The starting design was a 125-residue nanobody modelled against a four-helix bundle copper-binding protein from Bacteroidota. All structures and changes in binding described here are computed predictions, and none was confirmed by measurement.

Target: MNQTHQHDNSQNKDLLSILAQCADECDTCFDACLDNERTDALTKAIRLCRDCAKICRVTASFVASNSEVAKQVVSLCADICKKCAEVCSQDTDIEKETMHCAKICRDCEEACRSYK

Starting nanobody: EVQLQASGGGFVQPGGSLRLSCAASGYEVDMYANGWFRQAPGKEREFVSAISGGYVGYTYYADSVKGRFTISRDNSKNTVYLQMNSLRAEDTATYYCAPARYLAGTRNVEGYDYWGQGTQVTVSS

Backbone model:
């Protein structure tokens, strides 16, 4: 048995990693959408990716520091990730970047919802 | 329709190196995280390494292999690799690769669903 530090420690490491991944993928999606020929049709995705990247990085800081308000910040992060995933997956899989962003945002929402 | 072919195992002396490959079909390796796990006889399957999907490939390692093993992927070949250096007798196991259900990587074996055939790595003096 290779468990020396209990289950919660492993889940926190995964959450911090997912938050970082989500922030980076959202920034990548943000930039890719600005270069897209249909950038006008992507305005909502662009704005949500910008917001999602910001909140994911802030949330990681609160979680890593064991802030007594981390749960509230994590809950807001989950809500923003949910909305970002919905917008990035709407109608078509136009770009691989929006599909990556939608998938990581769903992963991130799920991870945030599981935070104690 | 998901198919995984792990290869590159073999017999090697302690301190040696091997590179494992996992060729995937039925999915794109950058749309999911992909992991390597290993199982020695009489033991449970344990996490070795994982790489996330997306353009930012986050890598994860079990403490026992960190600094010795390197995971990577080549999206154009739809293949995931595990470079194993400084091999030890304790690394002897069947190595399996699998995609996760999601794009983010995880160390948790329960996050991986479609296990391919394994490849045997034997390290002995």
């Amino acid at each position: 048995m290779n468990q020396t530090h209990q289950h919660d420690n492993s889940q926190n490491k995964d959450l911090l990693s997912i938050l970082a991944q989500c922030a980076d993928e959202c920034d990548t999606c943000f930039d890719a959408c600005l270069d897209n020929e249909r950038t006008d049709a992507l305005t909502k995705a662009i704005r949500l990716c910008r917001d999602c990247a910001k909140i994911c990085r802030v949330t990681a800081s609160f979680v890593a520091s064991n802030s007594e308000v981390a749960k509230q910040v994590v809950s807001l992060c989950a809500d923003i990730c949910k909305k970002c995933a919905e917008v990035c997956s709407q109608d078509t899989d136009i770009e691989k970047e929006t599909m990556h962003c939608a998938k990581i945002c769903r992963d991130c929402e799920e991870a945030c919802r599981s935070y104690k | 329709e998901v198919q995984l072919q792990a290869s590159g195992g073999g017999f090697v002396q302690p301190g040696g190196s091997l590179r494992l490959s996992c060729a995937a079909s039925g999915y794109e390796v950058d749309m999911y995280a992909n992991g390597w796990f290993r199982q020695a006889p009489g033991k449970e399957r344990e996490f070795v390494s994982a790489i996330s999907g997306g353009y930012v490939g986050y890598t994860y390692y079990a403490d026992s292999v960190k600094g010795r093993f390197t995971i990577s992927r080549d999206n154009s070949k739809n293949t995931v690799y595990l470079q194993m250096n400084s091999l030890r007798a304790e690394d002897t196991a069947t190595y399996y690769c699998a995609p996760a259900r999601y794009l983010a990587g995880t160390r948790n074996v329960e996050g991986y669903d479609y296990w391919g055939q394994g490849t045997q790595v034997t390290v002995s003096s």

Residues are numbered sequentially along each chain, without an antibody numbering scheme. The nanobody lay across the target's helices using all three CDRs. In CDR1, E28 and D30 formed salt bridges with target K96, while M31 and Y32 rested against target K103. CDR2 faced target A20, Q21, D24 and E25, and framework Y60 touched target S17. In CDR3, Y102, L103 and A104 gathered around target D107, and R107 paired with target D14.

Substitutions always refer to the binder. Each design was made from, and compared with, the best one so far, called the parent.

## Design 1: D30Q, S52D, Y55L, R107Q

Binder D30 paired with target K96 and made a backbone hydrogen bond to H100, and S52 grazed target Q21. Y55 had a backbone hydrogen bond to target E25 and leaned on T28, while R107 paired with target D14.

This variant gave a large predicted loss of affinity and was dropped. It could not be placed reliably on the target. Neutralizing the salt bridges may have hurt, but the four substitutions cannot be judged separately.

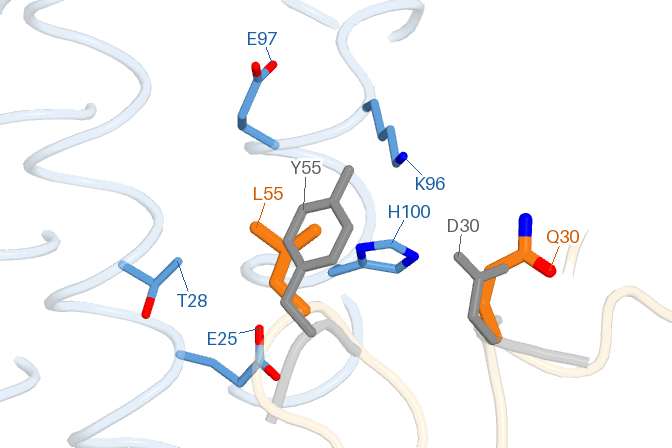
Y55L and D30Q near target E25, T28, K96 and H100, with old side chains gray, new ones orange and target residues blue. Only one of the repeated predictions is pictured each time, with dashes for its possible hydrogen bonds; the description keeps to bonds found in a majority of the models.

## Design 2: G53H

Binder G53, in CDR2, only brushed target E25. Where histidine replaced it, predicted affinity fell steeply, and the parent was kept.

No dependable complex emerged. Glycine fits tight spaces and allows backbone angles that other residues resist, and the loop may have needed either property.

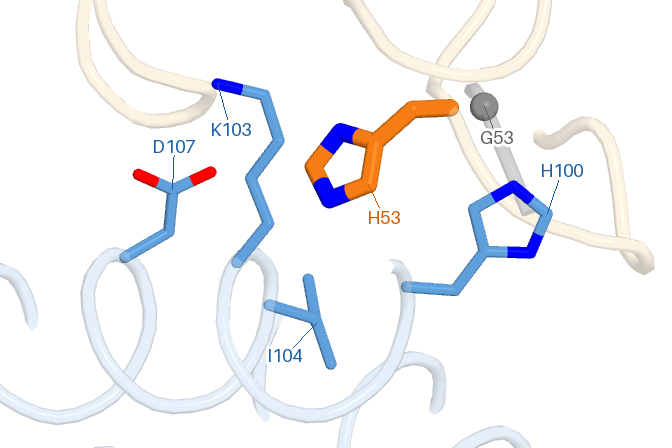
G53H with target H100, K103, I104 and D107.

## Design 3: Y58I

Binder Y58 lay against target A20 and Q21, hydrogen bonding to the A20 backbone and to D24. Bearing isoleucine here, the binder was predicted to bind far less strongly, so tyrosine stayed.

The binding mode became uncertain. Isoleucine is shorter and has no polar tip, so it probably could not serve a site that called for both reach and a hydrogen bond donor.

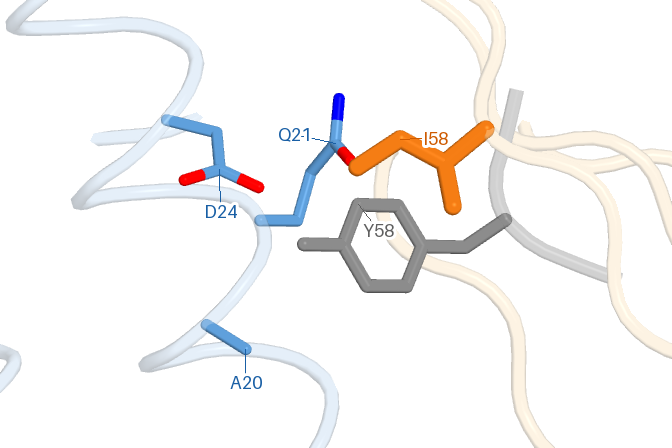
Y58I beside target A20, Q21 and D24.

## Design 4: G54Y

Binder G54 made only glancing contact with target E25 and H100. The predicted consequence of G54Y was greatly weakened binding, and it was not carried forward.

The model found no convincing placement. Light contact need not mean spare room: a glycine between two target side chains may be what lets the loop approach so closely.

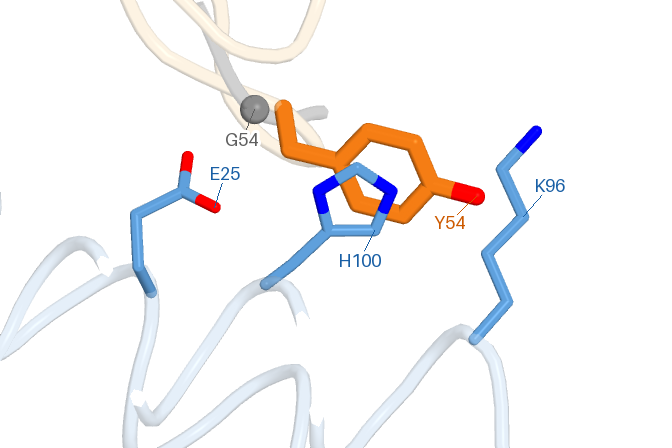
G54Y with target E25, K96 and H100.

## Design 5: M31A

Binder M31, in CDR1, spread across target K96, M99, H100 and K103. Variant M31A showed a predicted loss of affinity, and methionine was retained.

A31 made a backbone hydrogen bond to target K103, but the packing was gone. A methyl group presumably could not cover target M99 and the hydrocarbon stems of the lysines as a long, flexible side chain had.

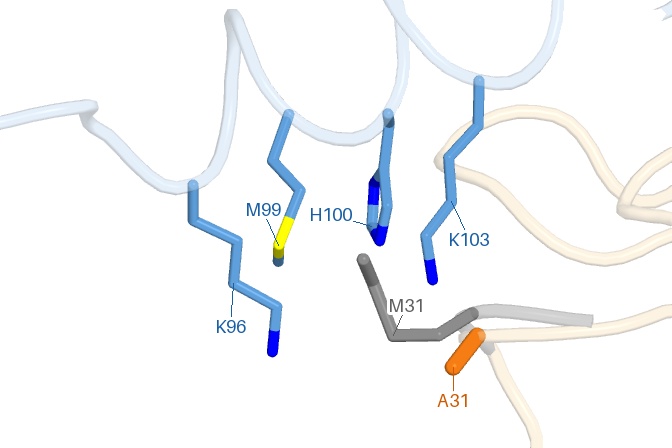
M31A facing target K96, M99, H100 and K103.

## Design 6: G54H

This substitution put histidine at binder G54, on the fringe of target E25 and H100. With it in place, computed affinity dropped sharply, leaving the parent unchanged.

There was no trustworthy pose. A smaller ring capable of hydrogen bonding did not rescue the position, suggesting a problem of space or backbone shape.

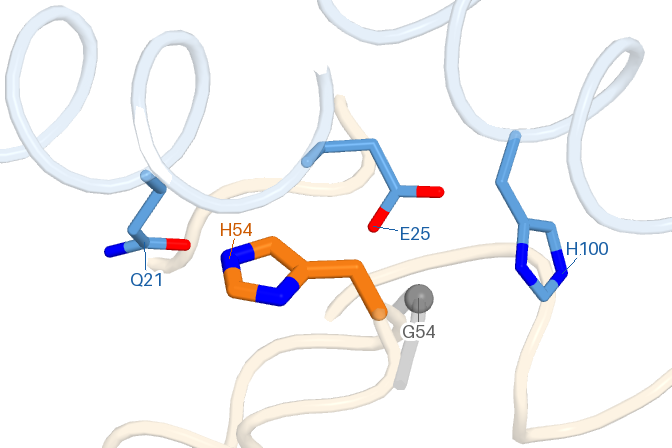
G54H with target Q21, E25 and H100.

## Design 7: Y58R

Arginine replaced binder Y58, which covered target A20 and Q21 and hydrogen bonded to A20 and D24. Bearing Y58R, the binder was predicted to bind more strongly, and this design became the parent.

R58 still lay against target A20 and now formed a salt bridge with D24. Arginine offers a long stem for packing and a positive tip for the carboxylate, which could explain why it surpassed tyrosine where isoleucine fell short.

Elsewhere, binder D30 added a hydrogen bond to target H100, R101 gained a backbone hydrogen bond to target K103, and Y102 reached target I18. Binder A104 lost its backbone hydrogen bond to target D107.

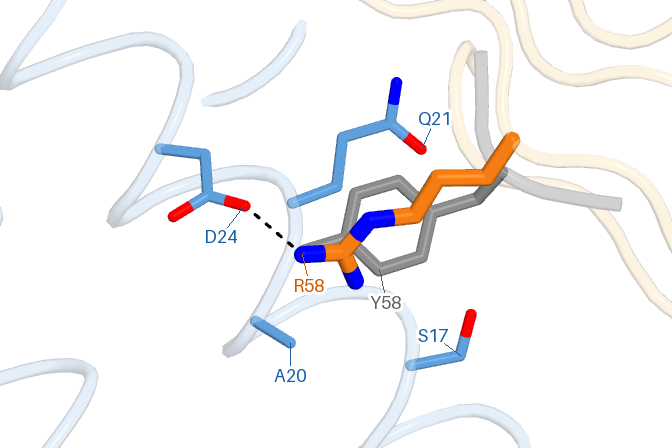
Y58R beside target S17, A20, Q21 and D24.

## Design 8: G54R

In the new parent, binder G54 skimmed target Q21, E25 and H100. The consequence of G54R was much weaker predicted binding, and glycine remained.

The complex was poorly defined. Although arginine could in principle pair with target E25, it fared as the rings had, strengthening the inference that this position could not accept a large side chain.

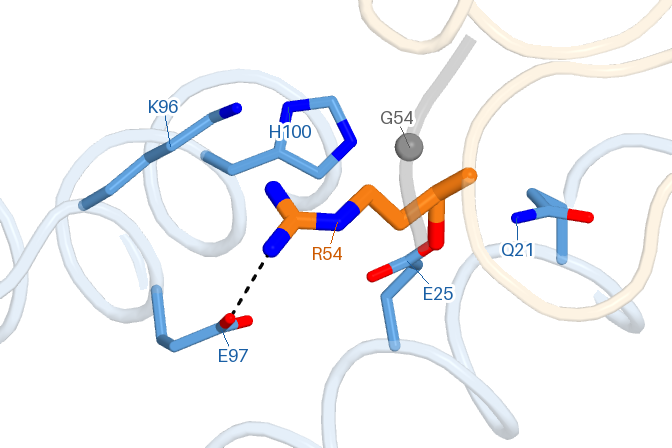
G54R among target Q21, E25, K96, E97 and H100.

## Design 9: L103Y

Binder L103, in CDR3, nestled among target Q21, H100, K103 and I104, with a backbone hydrogen bond to target D107. The L103Y variant suffered a large predicted loss of affinity and was set aside.

No reliable pose was obtained. Leucine appeared to fit a hollow between the helices, where a longer, rigid ring with a hydroxyl may have been too much.

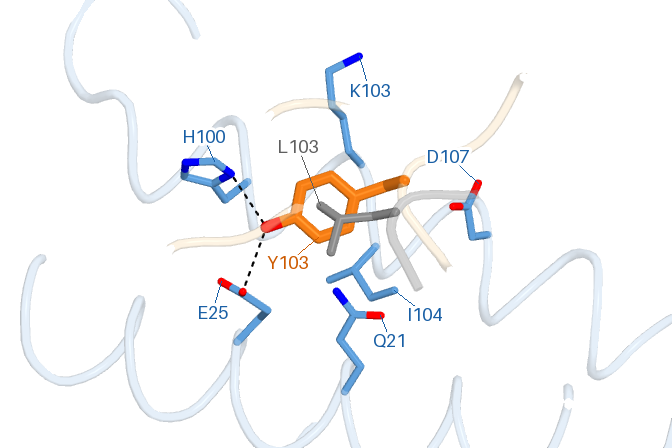
L103Y with target Q21, H100, K103, I104 and D107.

## Design 10: Y55M

Binder Y55 rested on target T28 and made a backbone hydrogen bond to E25. Where Y55M was made, predicted affinity climbed, and the substitution joined Y58R in the parent.

M55 kept both interactions and also packed against target H100, while binder A104 lost contact with target Q21. A slender, unbranched side chain could probably bend toward the neighbouring helix more easily than tyrosine. Leucine had been tried only alongside other substitutions, so it offered no clean comparison.

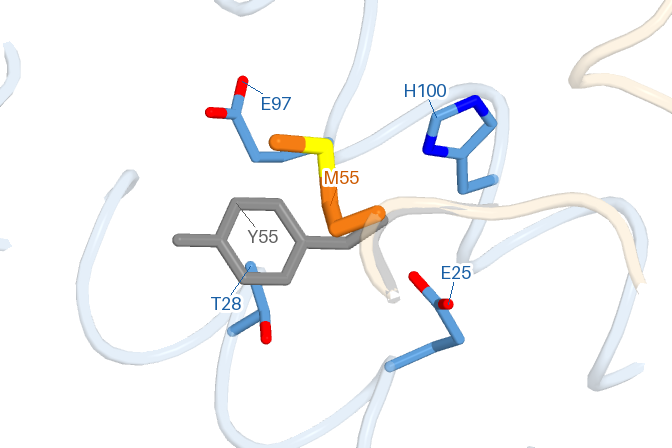
Y55M with target E25, T28, E97 and H100.

## Design 11: G105N

Binder G105, in CDR3, lay just within reach of target S17. Carrying asparagine there, the binder was expected to bind less strongly, and the parent stood.

N105 formed a backbone hydrogen bond to target S17, so the contacts did not explain the loss. An added hydrogen bond was no guarantee of a better prediction.

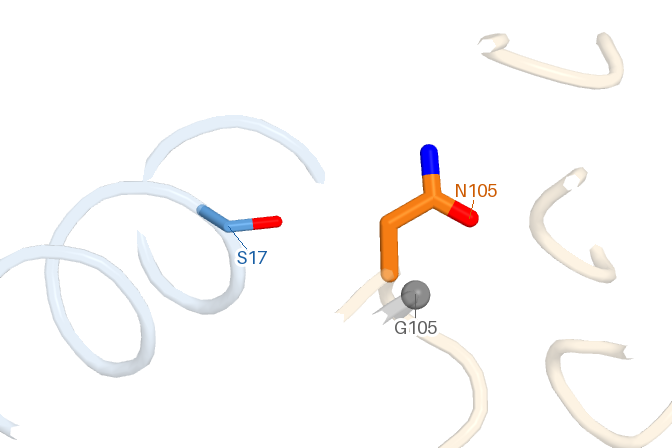
G105N next to target S17.

## Design 12: M31R, G53A, R58Y, A104E

Binder M31 covered target M99 and K103, and G53 now had a backbone hydrogen bond to target Q21. R58 lay on target A20 and paired with D24, while A104 touched target I18.

Together, the substitutions greatly weakened predicted binding, and none was kept. The pose was unresolved. Arginine near target K103 risked repulsion, glutamate was an unlikely partner for target I18, and restoring Y58 undid an earlier gain, but no single cause was isolated.

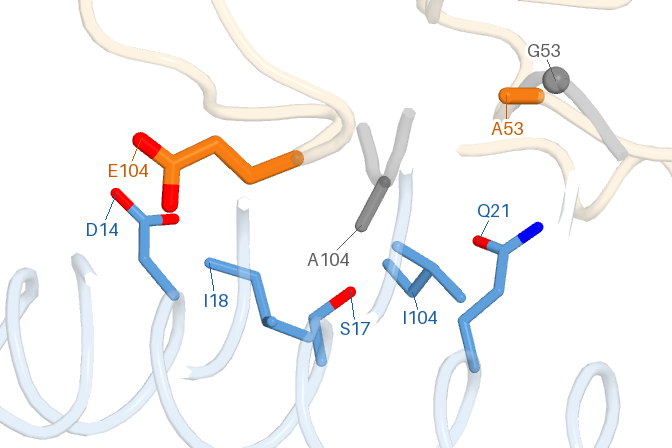
A104E and G53A overlaid on the parent's pose, with target D14, S17, I18, Q21 and I104.

## Design 13: Y32G, R101L, L103T, A104R

Binder Y32 leaned on target K103, and R101 had a backbone hydrogen bond to that lysine and a salt bridge with target E110. L103 sat by target H100 and I104, and A104 met target I18.

The variant showed a large predicted loss of affinity and was discarded. It had no credible placement. Lost packing, a lost positive charge at 101 and crowding at 104 could each have contributed.

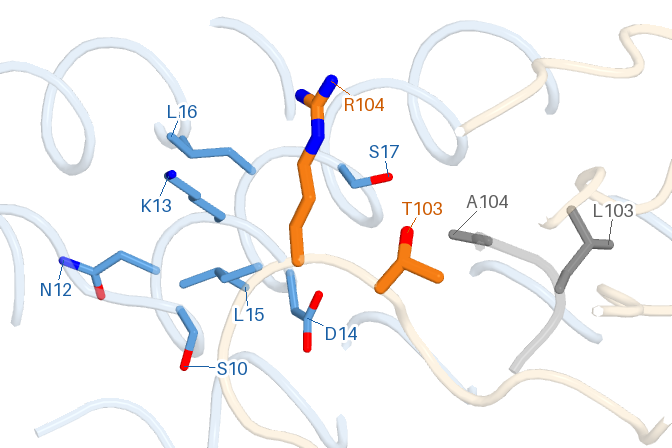
L103T and A104R overlaid on the parent's pose, with target S10, K13, D14 and S17.

## Design 14: R101K, G105I, G111R, D113L

All four substitutions lay in CDR3. Binder R101 engaged target K103 and E110, G105 grazed target S17, and neither G111 nor D113 touched the target consistently.

Where these were made, computed affinity rose, and all four passed into the parent. K101 preserved arginine's interactions, I105 made a backbone hydrogen bond to target S17, and R111 formed a new salt bridge with target D14. L113 stayed clear of the target.

Binder R58 and A104 gained packing on target Q21, and Y102 gained packing on target D14 while losing its contacts with E110. Binder M55 lost its backbone hydrogen bond to target E25.

The new salt bridge and a more positive loop plausibly suited this acidic patch, though no substitution can be credited alone. The bond to S17 was a doubtful explanation, since N105 had made it too.

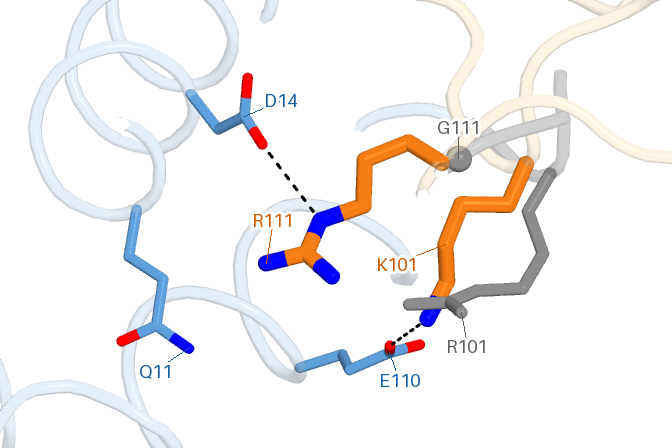
R101K and G111R with target Q11, D14 and E110.

## Design 15: M31F, R58T, L103G, I105R

Binder M31 packed on target M99 and K103, and R58 spanned target A20, Q21 and D24. L103 occupied the hollow by target H100 and I104, and I105 had its backbone bond to target S17.

With these substitutions, the binder was predicted to bind far less strongly, and the parent was retained. No clear pose remained. Removing both the leucine side chain and the charge facing target D24 was a likely burden, although the effects were not separated.

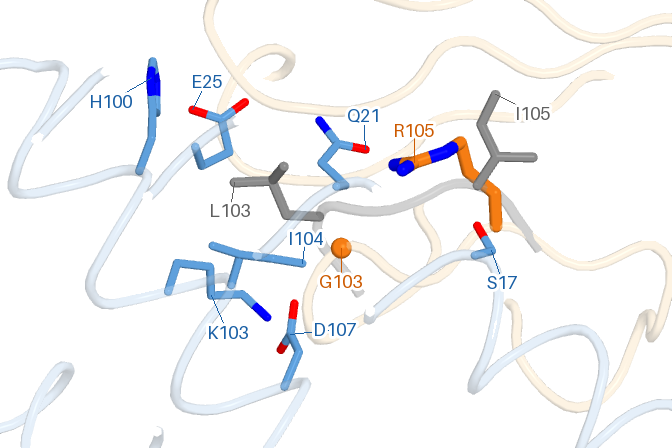
I105R and L103G overlaid on the parent's pose, with target S17, Q21, H100, K103, I104 and D107.

## Design 16: Y102R

Binder Y102 lay across target D14, I18 and D107. The computed consequence of Y102R was much weaker binding, so tyrosine stayed.

R102 touched only target D107 and formed no salt bridge. Binder K101 lost its bonds to target K103 and E110, and L103 lost contact with target Q21. Regained contacts of binder E28, M31 and M55, with target K96, H100 and E25 respectively, did not compensate. Despite the nearby acids, the site seemed to prefer a broad ring that covered target I18 and supported the loop.

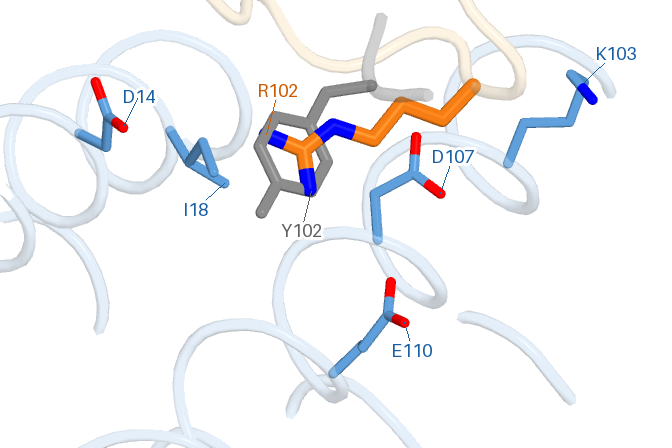
Y102R with target D14, I18, K103, D107 and E110.

## Design 17: Y32N, G53D, M55I, I105T

Binder Y32 rested on target K103, while G53 and I105 made backbone hydrogen bonds to target Q21 and S17 respectively. M55 now lay against target K96 and H100, with a backbone hydrogen bond to the histidine.

This variant brought a large predicted loss of affinity and went no further. Its position on the target was uncertain. Replacing G53 had been costly by itself with histidine, making G53D a suspect, but the other substitutions may have mattered as much.

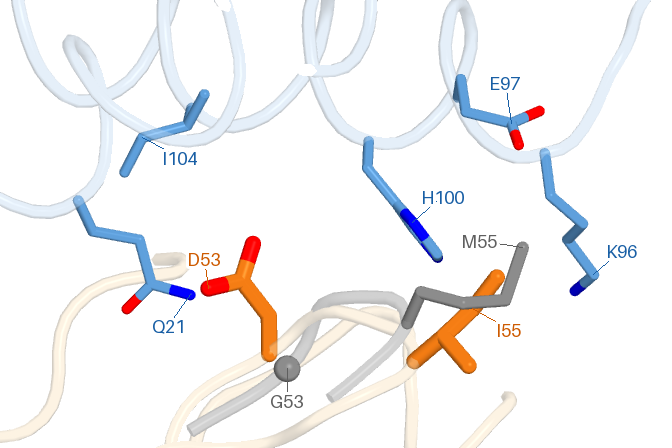
M55I and G53D overlaid on the parent's pose, with target Q21, K96, E97, H100 and I104.

## Design 18: Y32K, S52D, G54S, Y102R

Binder Y32 contacted target K103, S52 hydrogen bonded to target Q21, and G54 brushed target E25 and H100. Y102 covered target D14, I18 and D107.

Where all four were replaced, predicted affinity fell steeply, and the parent was kept. No dependable pose emerged. Y102R had already caused a large predicted loss alone, so this design revealed little about the others, including whether a small serine could fit at 54.

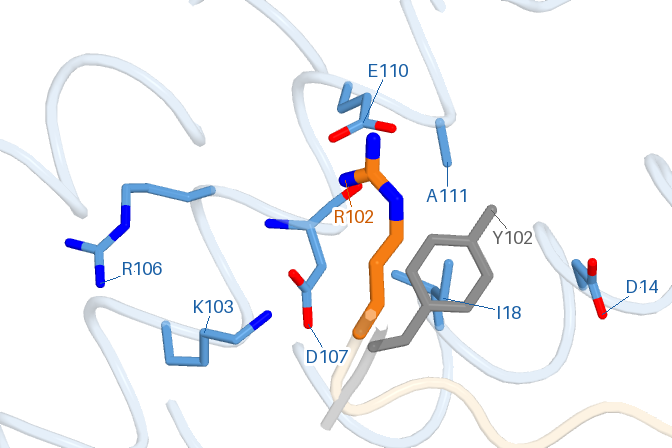
Y102R overlaid on the parent's pose, with target D14, I18, D107 and E110.

## The final design

Design 14 was the best overall, carrying Y55M, Y58R, R101K, G105I, G111R and D113L. Its predicted binding was far stronger than that of the starting design, and its interface was modelled with confidence.

Final nanobody: EVQLQASGGGFVQPGGSLRLSCAASGYEVDMYANGWFRQAPGKEREFVSAISGGMVGRTYYADSVKGRFTISRDNSKNTVYLQMNSLRAEDTATYYCAPAKYLAITRNVERYLYWGQGTQVTVSS

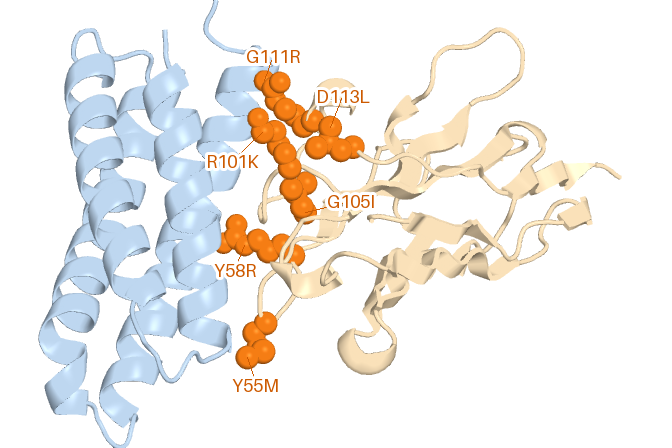
The final complex, with the target pale blue, the binder pale orange and side chains that differ from the start shown as orange spheres.

## What the predictions favor

The predictions favored a snug core of binder side chains: leucine at 103 beside target H100 and I104, tyrosine at 102 over target I18, and flexible methionines at 31 and 55 along the helix bearing target K96, M99 and H100. Binder Y32 and A104 added packing, though neither was tested alone.

Around that core, the favored design matched the target's charges. The clearest case was binder R58 against target D24. Binder D30 with target K96, K101 with target E110 and R111 with target D14 followed the same pattern, without being tested singly. Binder R107 ended close to target K13, a possible source of repulsion.

The predictions argued against large side chains at binder G53 and G54, shortening 31 to alanine, isoleucine at 58, tyrosine at 103 and asparagine at 105. Added positive charge was favored where it reached a carboxylate while keeping the packing, as at 58, and disfavored where it gave up that packing, as at 102.